Worked Problems: A Nanobody Against a Bacterial DUF503 Domain-Containing Protein

Target, a bacterial DUF503 domain-containing protein: MHIAMLTITFSLPGCGSLKEKRQRMGGMHERFGRNPSVAVCESGEHNSHDASEWSFVVVAASRREVESLCSRIEDKIQSTVDARIISVTREFL
Starting nanobody, the first working design: QVQLVESGGALVQPGGSLRLSCAASGFTVSGSNLRWYRQAPGKEREWVAGMYKSAGAISYEDSVKGRFTISRDDARNTVYLQMNSLKPEDTAVYYCNVDSDDEYWGQGTQVTVSS

Structure prediction before any mutation:
């Protein structure tokens, strides 16, 4: 069993309010939290309207599977989320 | 059919530089999420760098940040990894990868940093 924490930080250019941020970042739990191998939460930048931080705990039978899940999360975010990825970190637990 | 061919690996001294190439066919690098990975002897494969579809989305693993630069040449459909200030810890087989769903892994290219 292998476990990793994927943390992604975002910039939201042109975002002027926390309400707008929630609209642009909405659906993260629904997009990723339905997968029993993935736990998801907003992990930082809660009071910033133009920045966001989200963490994903990923579990699988092999390291290859954990790496693949992390990449799929990143790809889905890039195609569906109205924000710029600033950084990506993967930490094996 | 997607193909990725890594090249440019060599033996270099600590502090040296090396540029890796990843020639792509079957897709357009500019429309894809691109990643470099490495696997050191006796270790599991680890993510090194990512370049996302948006030209402003580039990210690096902490231990290579400031030393490695990912880039691409759209005319040659090729991804690069410029590696500077190389350390013995950077010794590994380096692989490139496109879009996670295909899981294509070539043979990679060997980088050895040793005096």
């Amino acid at each position: 069993m292998h476990i990793a924490m994927l943390t992604i930080t975002f910039s939201l250019p042109g975002c002027g309010s926390l309400k707008e941020k929630r609209q642009r970042m909405g659906g993260m739990h629904e997009r990723f939290g339905r997968n029993p191998s993935v736990a998801v939460c907003e992990s930082g930048e809660h009071n910033s309207h133009d920045a966001s931080e989200w963490s994903f705990v990923v579990v699988a039978a092999s390291r290859r599977e954990v790496e693949s899940l992390c990449s799929r999360i990143e790809d889905k975010i890039q195609s569906t989320v109205d924000a710029r990825i600033i950084s990506v970190t993967r930490e094996f637990l | 059919q997607v193909q990725l061919v890594e090249s440019g690996g060599a033996l270099v001294q600590p502090g040296g530089s090396l540029r890796l190439s990843c020639a792509a066919s079957g897709f357009t690098v500019s429309g894809s999420n691109l990643r470099w990975y490495r696997q050191a002897p006796g270790k599991e494969r680890e993510w090194v760098a990512g370049m996302y579809k948006s030209a402003g989305a580039i990210s690096y693993e902490d231990s290579v940040k400031g030393r490695f630069t990912i880039s691409r040449d759209d005319a040659r459909n090729t991804v690069y990894l410029q590696m500077n200030s190389l350390k013995p810890e950077d010794t590994a087989v380096y692989y490139c990868n496109v879009d996670s769903d295909d899981e294509y892994w070539g043979q990679g290219t060997q980088v050895t940093v040793s005096s």

The site on the target joins a helix to a strand. The helix offers acids (E67, E74, D75), small serines (S68, S71) and arginines (R63, R64, R72), with Q78 near its end. The strand offers nonpolar I85, I86 and V88, then R90 and F92. The nanobody meets this surface with its three CDR loops and part of its framework. Everything said here about structure and binding comes from a prediction model, not from measurement, and real binding may differ.

Each problem applies its edits to the working design, which changes only when a variant is predicted to be better.

1. Problem: N33 is in CDR1, G56 and S59 in CDR2. What does N33F + G56N + S59L do? Solution: The variant is predicted to weaken binding, so the working design stays. N33 hydrogen-bonds to target D75, and S59 hydrogen-bonds to the backbone of V88 and rests against it; G56 only grazes I85. The model finds no reliable placement for the new side chains. Phenylalanine and leucine cannot replace the lost side-chain hydrogen bonds, a likely part of the cost, but the three edits cannot be separated.

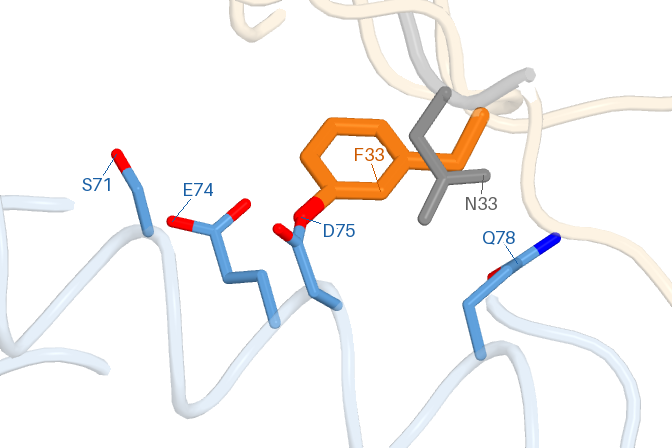
Close-up of N33F near target residues S71, E74, D75 and Q78, with the old side chain gray, the new one orange and the target's residues blue. Only one of the repeated predictions is pictured each time, with dashes for its possible hydrogen bonds; the discussion ignores those that don't recur across predictions.

2. Problem: Y52 is in CDR2. What follows from Y52S alone? Solution: It is inferior by the score, and Y52 is kept. The tyrosine hydrogen-bonds to E74 and lies against both E74 and V88. Serine's pose is uncertain, but it keeps a hydroxyl while losing the aromatic ring, so the missing contact area probably matters.

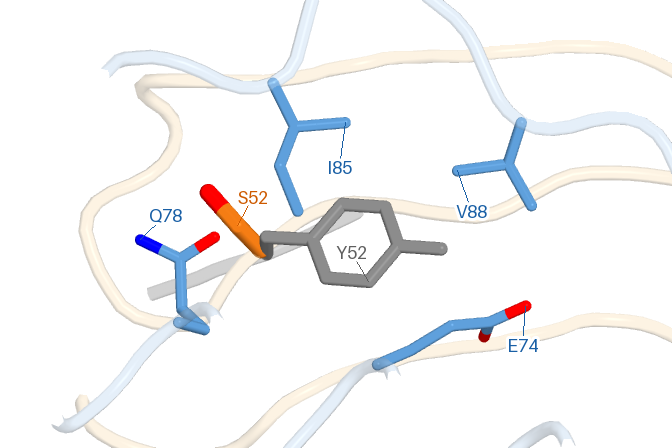
Close-up of Y52S, laid onto the earlier design's pose, near target residues E74, Q78, I85 and V88.

3. Problem: A57 is also in CDR2. How does A57S fare? Solution: This edit is computed to be unfavorable and is not carried forward. A57 makes only a light contact with I85, and the model is unsure where the serine goes. A plausible reason is polarity: the edit puts a hydroxyl beside a nonpolar isoleucine.

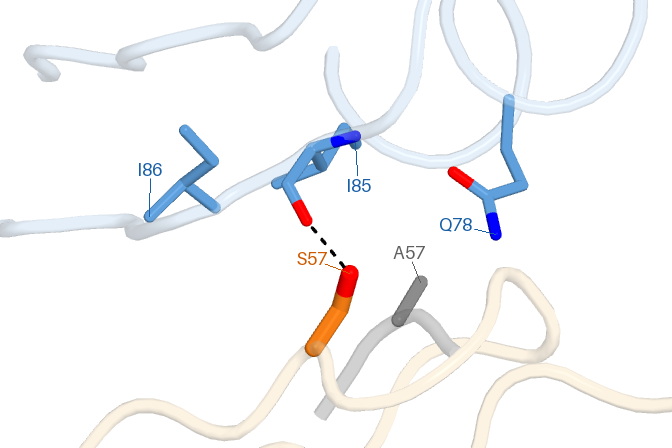
Close-up of A57S near target residues Q78, I85 and I86.

4. Problem: Now one edit falls in each CDR: R35K + Y52H + S100N. What is the result? Solution: The variant is predicted to weaken binding, leaving the working design as it was. R35 forms salt bridges with E74 and D75 and hydrogen-bonds to the backbone of S71, despite having R90's like charge close by. Y52 serves E74 and V88, while S100 hydrogen-bonds to D75 through both side chain and backbone and touches S71 and R72. None of the replacements is placed with confidence. Lysine keeps the positive charge, so charge alone may not be enough at 35, but any of the three edits could be to blame.

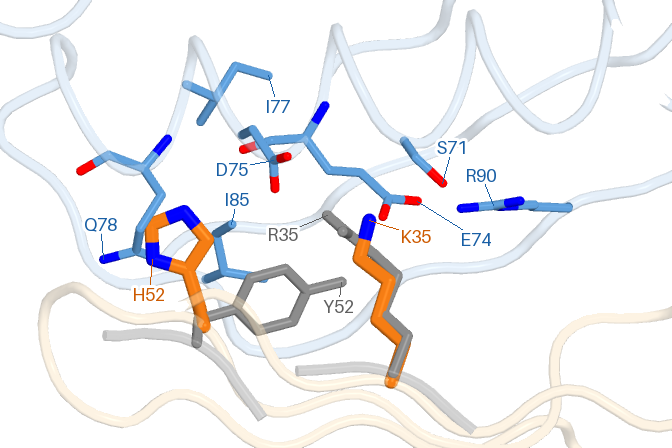
Close-up of R35K and Y52H, laid onto the earlier design's pose, near target residues S71, E74, D75, I77, Q78, I85 and R90.

5. Problem: What does S59I do by itself? Solution: It is inferior by the score, so S59 remains. The serine side chain hydrogen-bonds to the backbone of V88 and also touches that residue. Isoleucine has no reliable pose here. It could suit a nonpolar neighbor, but it cannot make the hydrogen bond, which is the likely loss.

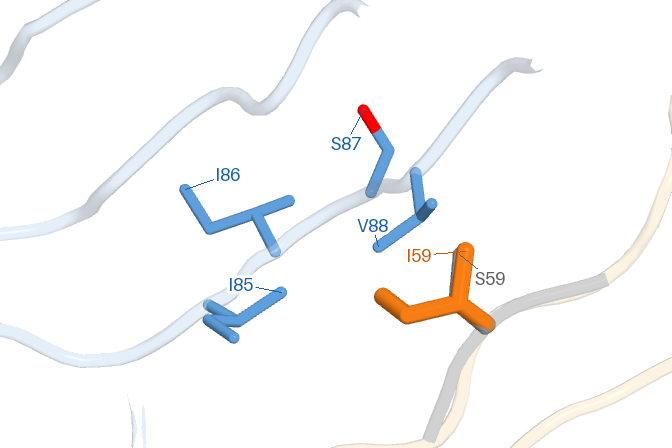
Close-up of S59I, laid onto the earlier design's pose, near target residues I85, I86, S87 and V88.

6. Problem: G56 has no side chain. What does G56I add? Solution: Predicted binding is essentially unchanged, and the edit is not adopted. Glycine's slight contact with I85 gives way to isoleucine lying against R84. A nonpolar side chain beside a charged one probably gains little.

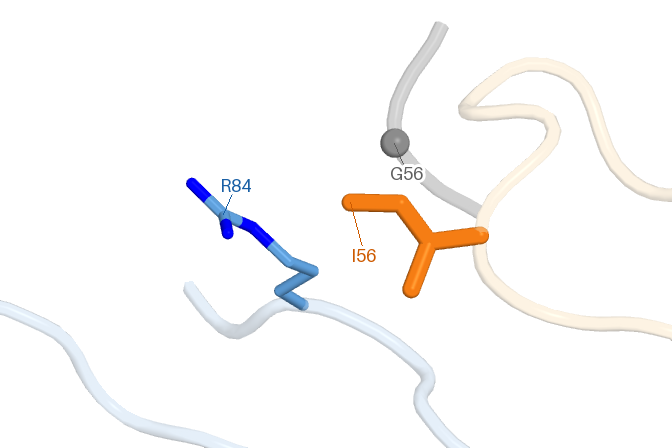
Close-up of G56I near target residue R84.

7. Problem: At the same position, what does the much smaller G56S do? Solution: This one is computed to be unfavorable, and G56 stays. The glycine had little contact to lose, and the serine's position is not predicted with confidence. The contacts do not explain the drop.

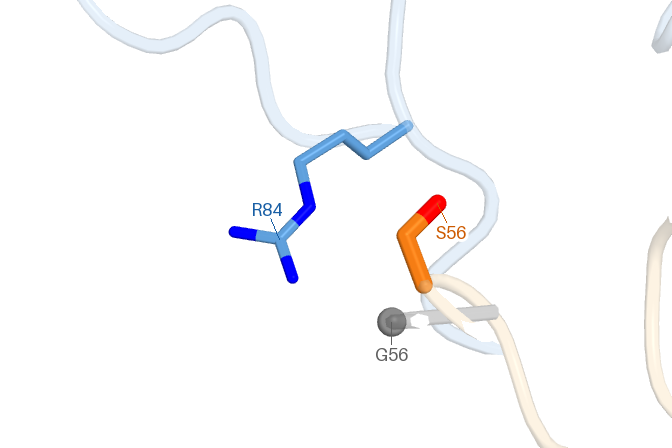
Close-up of G56S, laid onto the earlier design's pose, near target residue R84.

8. Problem: S100 is in CDR3. What does S100H do? Solution: It is predicted to weaken binding, and the serine is retained. S100 hydrogen-bonds to D75 from its side chain and its backbone, and touches S71 and R72. No trustworthy pose emerges for histidine, whose bulk may be hard to fit where a small residue sat.

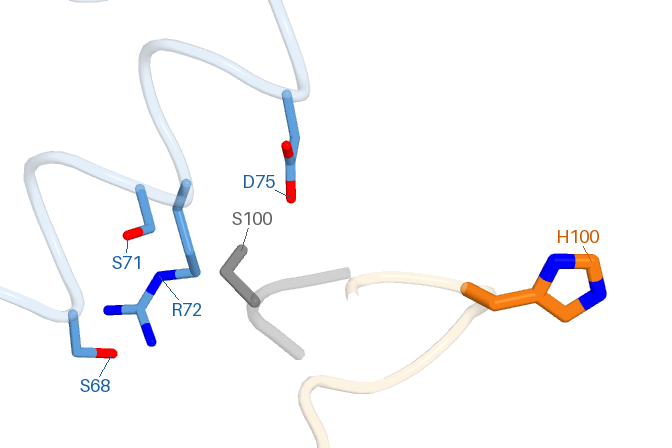
Close-up of S100H, laid onto the earlier design's pose, near target residues S68, S71, R72 and D75.

9. Problem: L34 is in CDR1. What does L34M do? Solution: The variant is predicted to strengthen binding, and M34 joins the working design. Neither leucine nor methionine keeps a steady contact with the target, so any benefit would have to be indirect, and the contacts do not show how it arises.

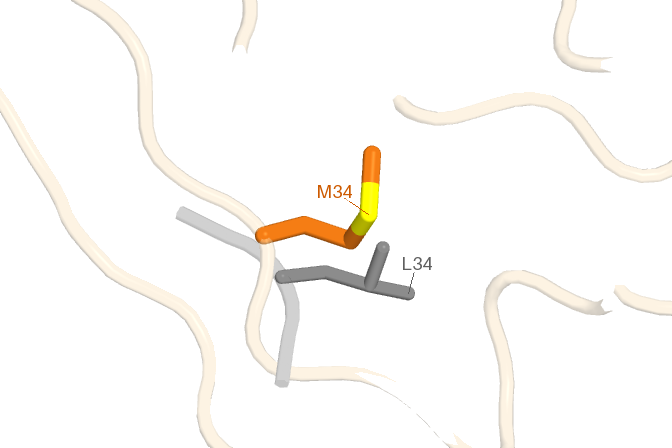
Close-up of L34M, with no target residue close enough to be drawn.

10. Problem: With M34 in place, what does R35H + S54D + A57Y do? Solution: It is far inferior by the score and is set aside. In the working design R35 holds E74 and D75 by salt bridges and hydrogen-bonds to S71, side chain and backbone alike. The backbone of S54 hydrogen-bonds to Q78, and A57 sits against I85. All three new side chains lack a confident pose. Losing arginine's full charge and length beside two acids is a likely contributor, though the trio cannot be untangled.

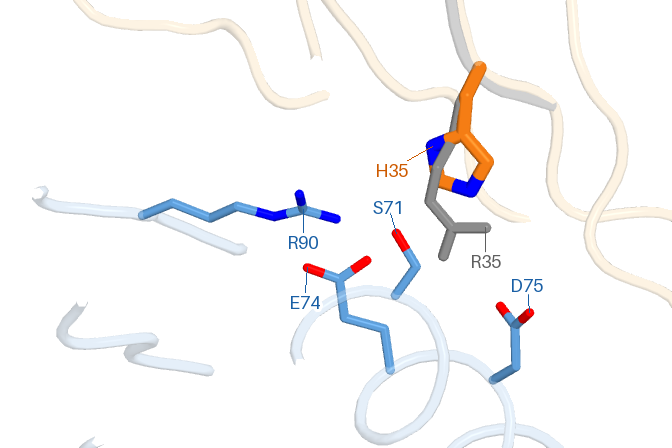
Close-up of R35H, laid onto the earlier design's pose, near target residues S71, E74, D75 and R90.

11. Problem: K53 and A57 are in CDR2, D99 in CDR3. What does K53A + A57V + D99G do? Solution: Together the edits are computed to be favorable, and all three are carried forward. A53 still touches Q78, as the lysine did. V57 reaches I86 and S87 as well as I85. G99 removes an acid that sat near D75, a like charge. Elsewhere, Y37 gains contact with E67 and E44 with R63, while N33 no longer rests against D75. Wider nonpolar contact and less acid-acid repulsion are both plausible reasons, but the credit cannot be divided.

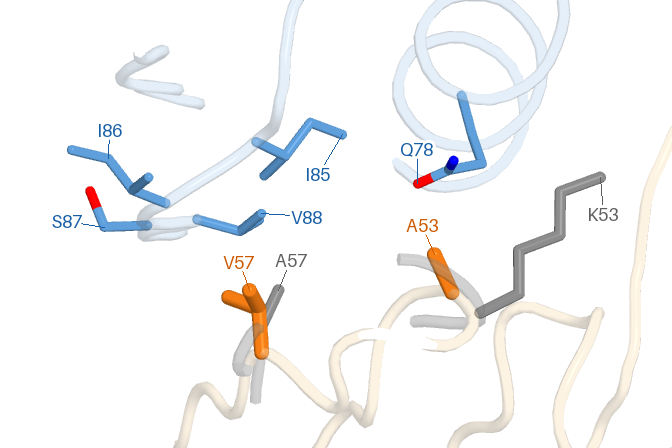
Close-up of A57V and K53A near target residues Q78, I85, I86, S87 and V88.

12. Problem: What happens with Y52D + S59A + G99Y? Solution: Predicted binding is much weaker, and the working design stands. Y52 and its contacts with E74 and V88 are replaced, as is S59 with its hydrogen bond to the backbone of V88; G99 had only grazed D75. The model commits to no pose for the new residues. Y52D would set an acid near the acid E74, a probable penalty, though its share is unknown.

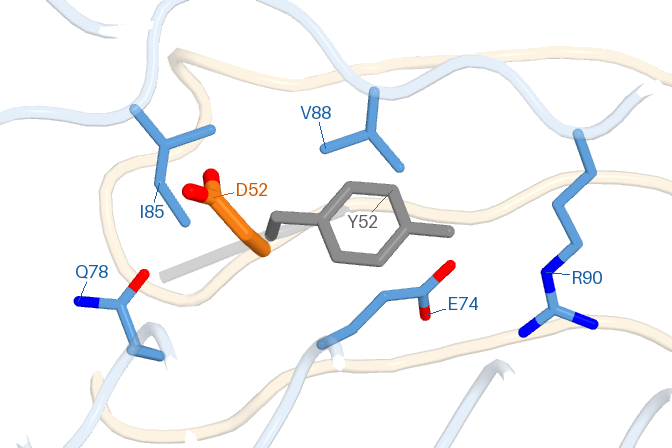
Close-up of Y52D, laid onto the earlier design's pose, near target residues E74, Q78, I85, V88 and R90.

13. Problem: What does S54G do in CDR2? Solution: It makes no real difference by the score, so S54 stays. At this stage neither residue has a steady target contact. E44 trades its contact with R63 for a hydrogen bond to the backbone of R64. With so little lost at 54, a neutral result is unsurprising.

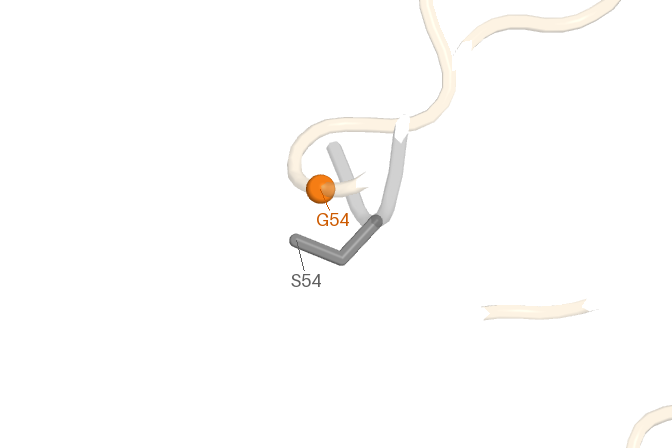
Close-up of S54G, with no target residue close enough to be drawn.

14. Problem: R35L is tried alone. What is its effect? Solution: The edit is computed to be strongly unfavorable, and R35 is kept. The arginine bridges to E74 and D75 and hydrogen-bonds to S71. Leucine, which has no confident pose, can do neither. Losing the positive charge beside two acids is the likely cause, and here no other edit confuses the reading.

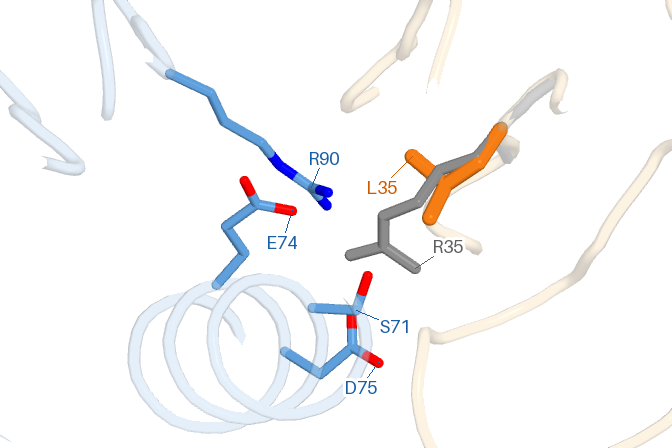
Close-up of R35L, laid onto the earlier design's pose, near target residues S71, E74, D75 and R90.

15. Problem: E103 is in CDR3. What does E103G do? Solution: It is far superior by the score, and G103 enters the working design. The glutamate's hydrogen bond to S68 disappears, and glycine makes no steady contact. Y37 also leaves E67, and E44 leaves R63. In return W47 meets F92, and S54 touches I85 and hydrogen-bonds to its backbone. The new aromatic and nonpolar contacts may outweigh the losses, but the contacts do not show why removing this side chain brings them about.

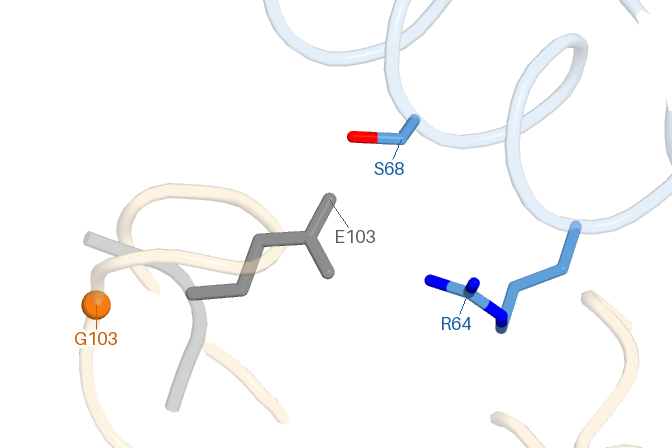
Close-up of E103G near target residues R64 and S68.

16. Problem: I58 is in CDR2. What does I58T do? Solution: The edit is predicted to strengthen binding, and T58 is carried forward. Isoleucine and threonine alike only skim V88, so the contacts leave the gain unexplained.

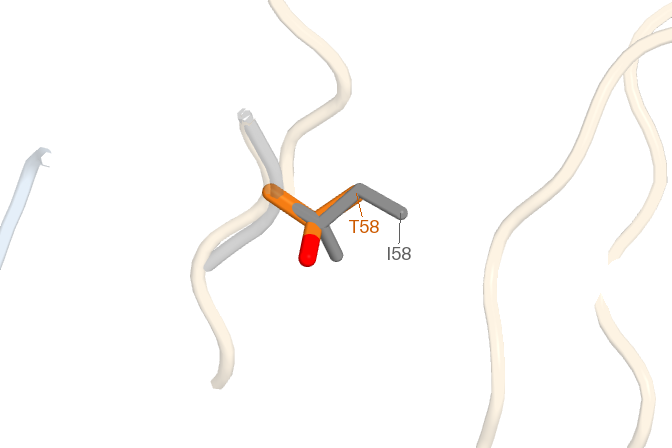
Close-up of I58T, with no target residue close enough to be drawn.

17. Problem: D101 is in CDR3. What does D101E, which adds length but keeps the charge, do? Solution: It scores about level with the working design, which keeps D101. Both acids form a salt bridge with R64 and touch S68; glutamate also lies against R64. Keeping the same charge probably accounts for the similar result.

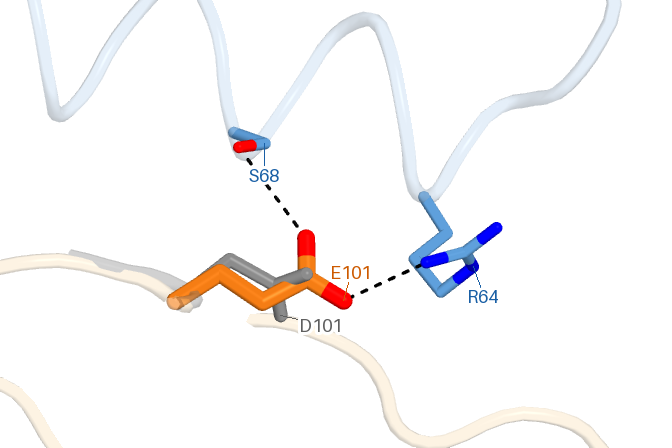
Close-up of D101E near target residues R64 and S68.

18. Problem: Three neighboring CDR2 positions change in A53S + S54W + V57Y. What is the outcome? Solution: The variant is far inferior by the score and is dropped. A53 touches Q78, S54 contacts I85 and hydrogen-bonds to its backbone, and V57 lies along I85, I86 and S87. The replacements cannot be placed reliably. Two large aromatic side chains may be too bulky for this stretch, though the edits were not tested separately.

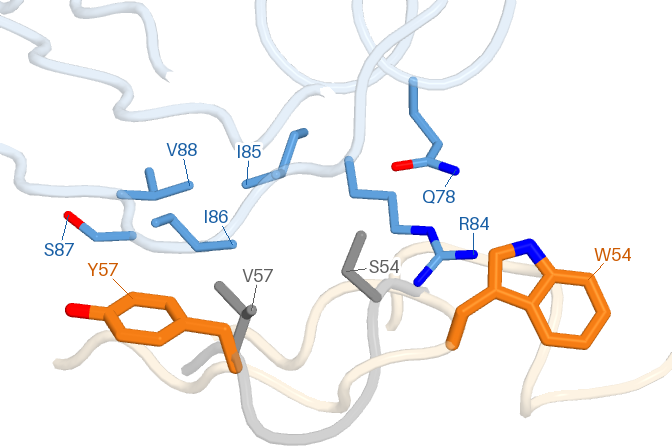
Close-up of V57Y and S54W near target residues Q78, R84, I85, I86, S87 and V88.

19. Problem: S30 is in CDR1. What does S30G do? Solution: Predicted binding holds steady, and S30 stays. Neither residue has a steady target contact, which fits the lack of effect.

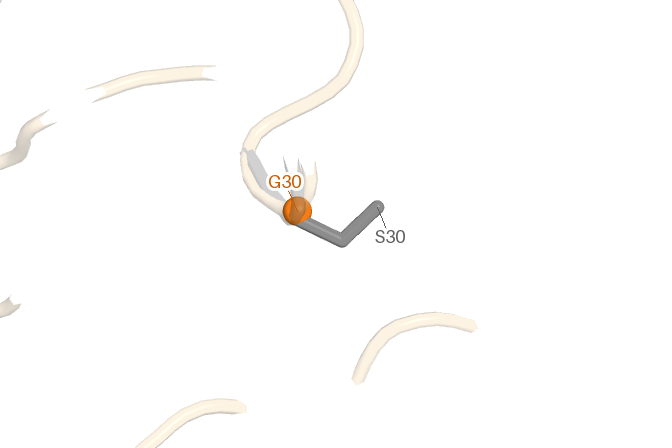
Close-up of S30G, with no target residue close enough to be drawn.

The overall best is therefore the working design after I58T. It carries L34M + K53A + A57V + I58T + D99G + E103G and is predicted to bind far better than the starting nanobody.

Final design: QVQLVESGGALVQPGGSLRLSCAASGFTVSGSNMRWYRQAPGKEREWVAGMYASAGVTSYEDSVKGRFTISRDDARNTVYLQMNSLKPEDTAVYYCNVGSDDGYWGQGTQVTVSS

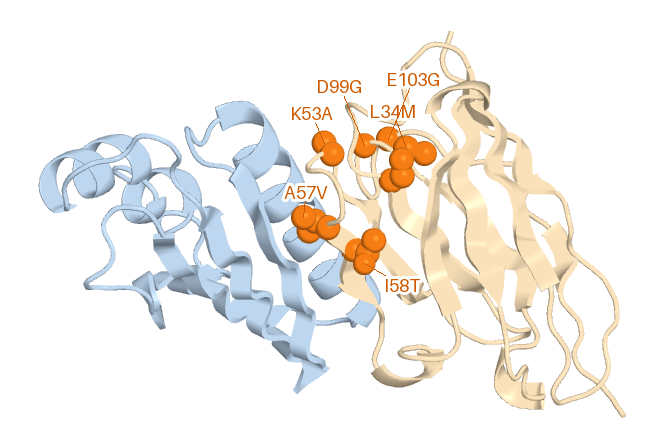
The whole final complex, with the target pale blue, the binder pale orange, and the side chains that differ from the start shown as orange spheres.

What this target wants from a binder

The predictions favor a positive, hydrogen-bonding arginine at 35, facing the target's E74, D75 and S71. Leucine alone is heavily penalized there, and lysine and histidine fail only within groups. At 52 they favor tyrosine, which offers E74 a hydrogen bond and E74 and V88 a broad surface. Serine alone falls short, while histidine and aspartate lose in company.

Small hydroxyl residues suit two other places. S59 reaches the backbone of V88, and S100 meets D75 and S71. Isoleucine at 59 and histidine at 100 each do worse alone. Along I85 and I86, a compact nonpolar residue at 57 looks best: serine is worse alone, valine arrives in a favorable group, and tyrosine appears only in groups that fail badly. Alanine is accepted at 53 in that same favorable group.

Acids belong opposite the target's arginines. In the final model D101 pairs with R64, D102 with R72 and E61 with R63, though only D101 was tested, and glutamate did as well there. Acids near E74 or D75 look risky, but the evidence comes from grouped edits. Glycine at 103 is strongly favored over glutamate, and W47 then meets E67, R90 and F92. The gains from M34 and T58 are worth keeping, but the contacts offer no general rule for them.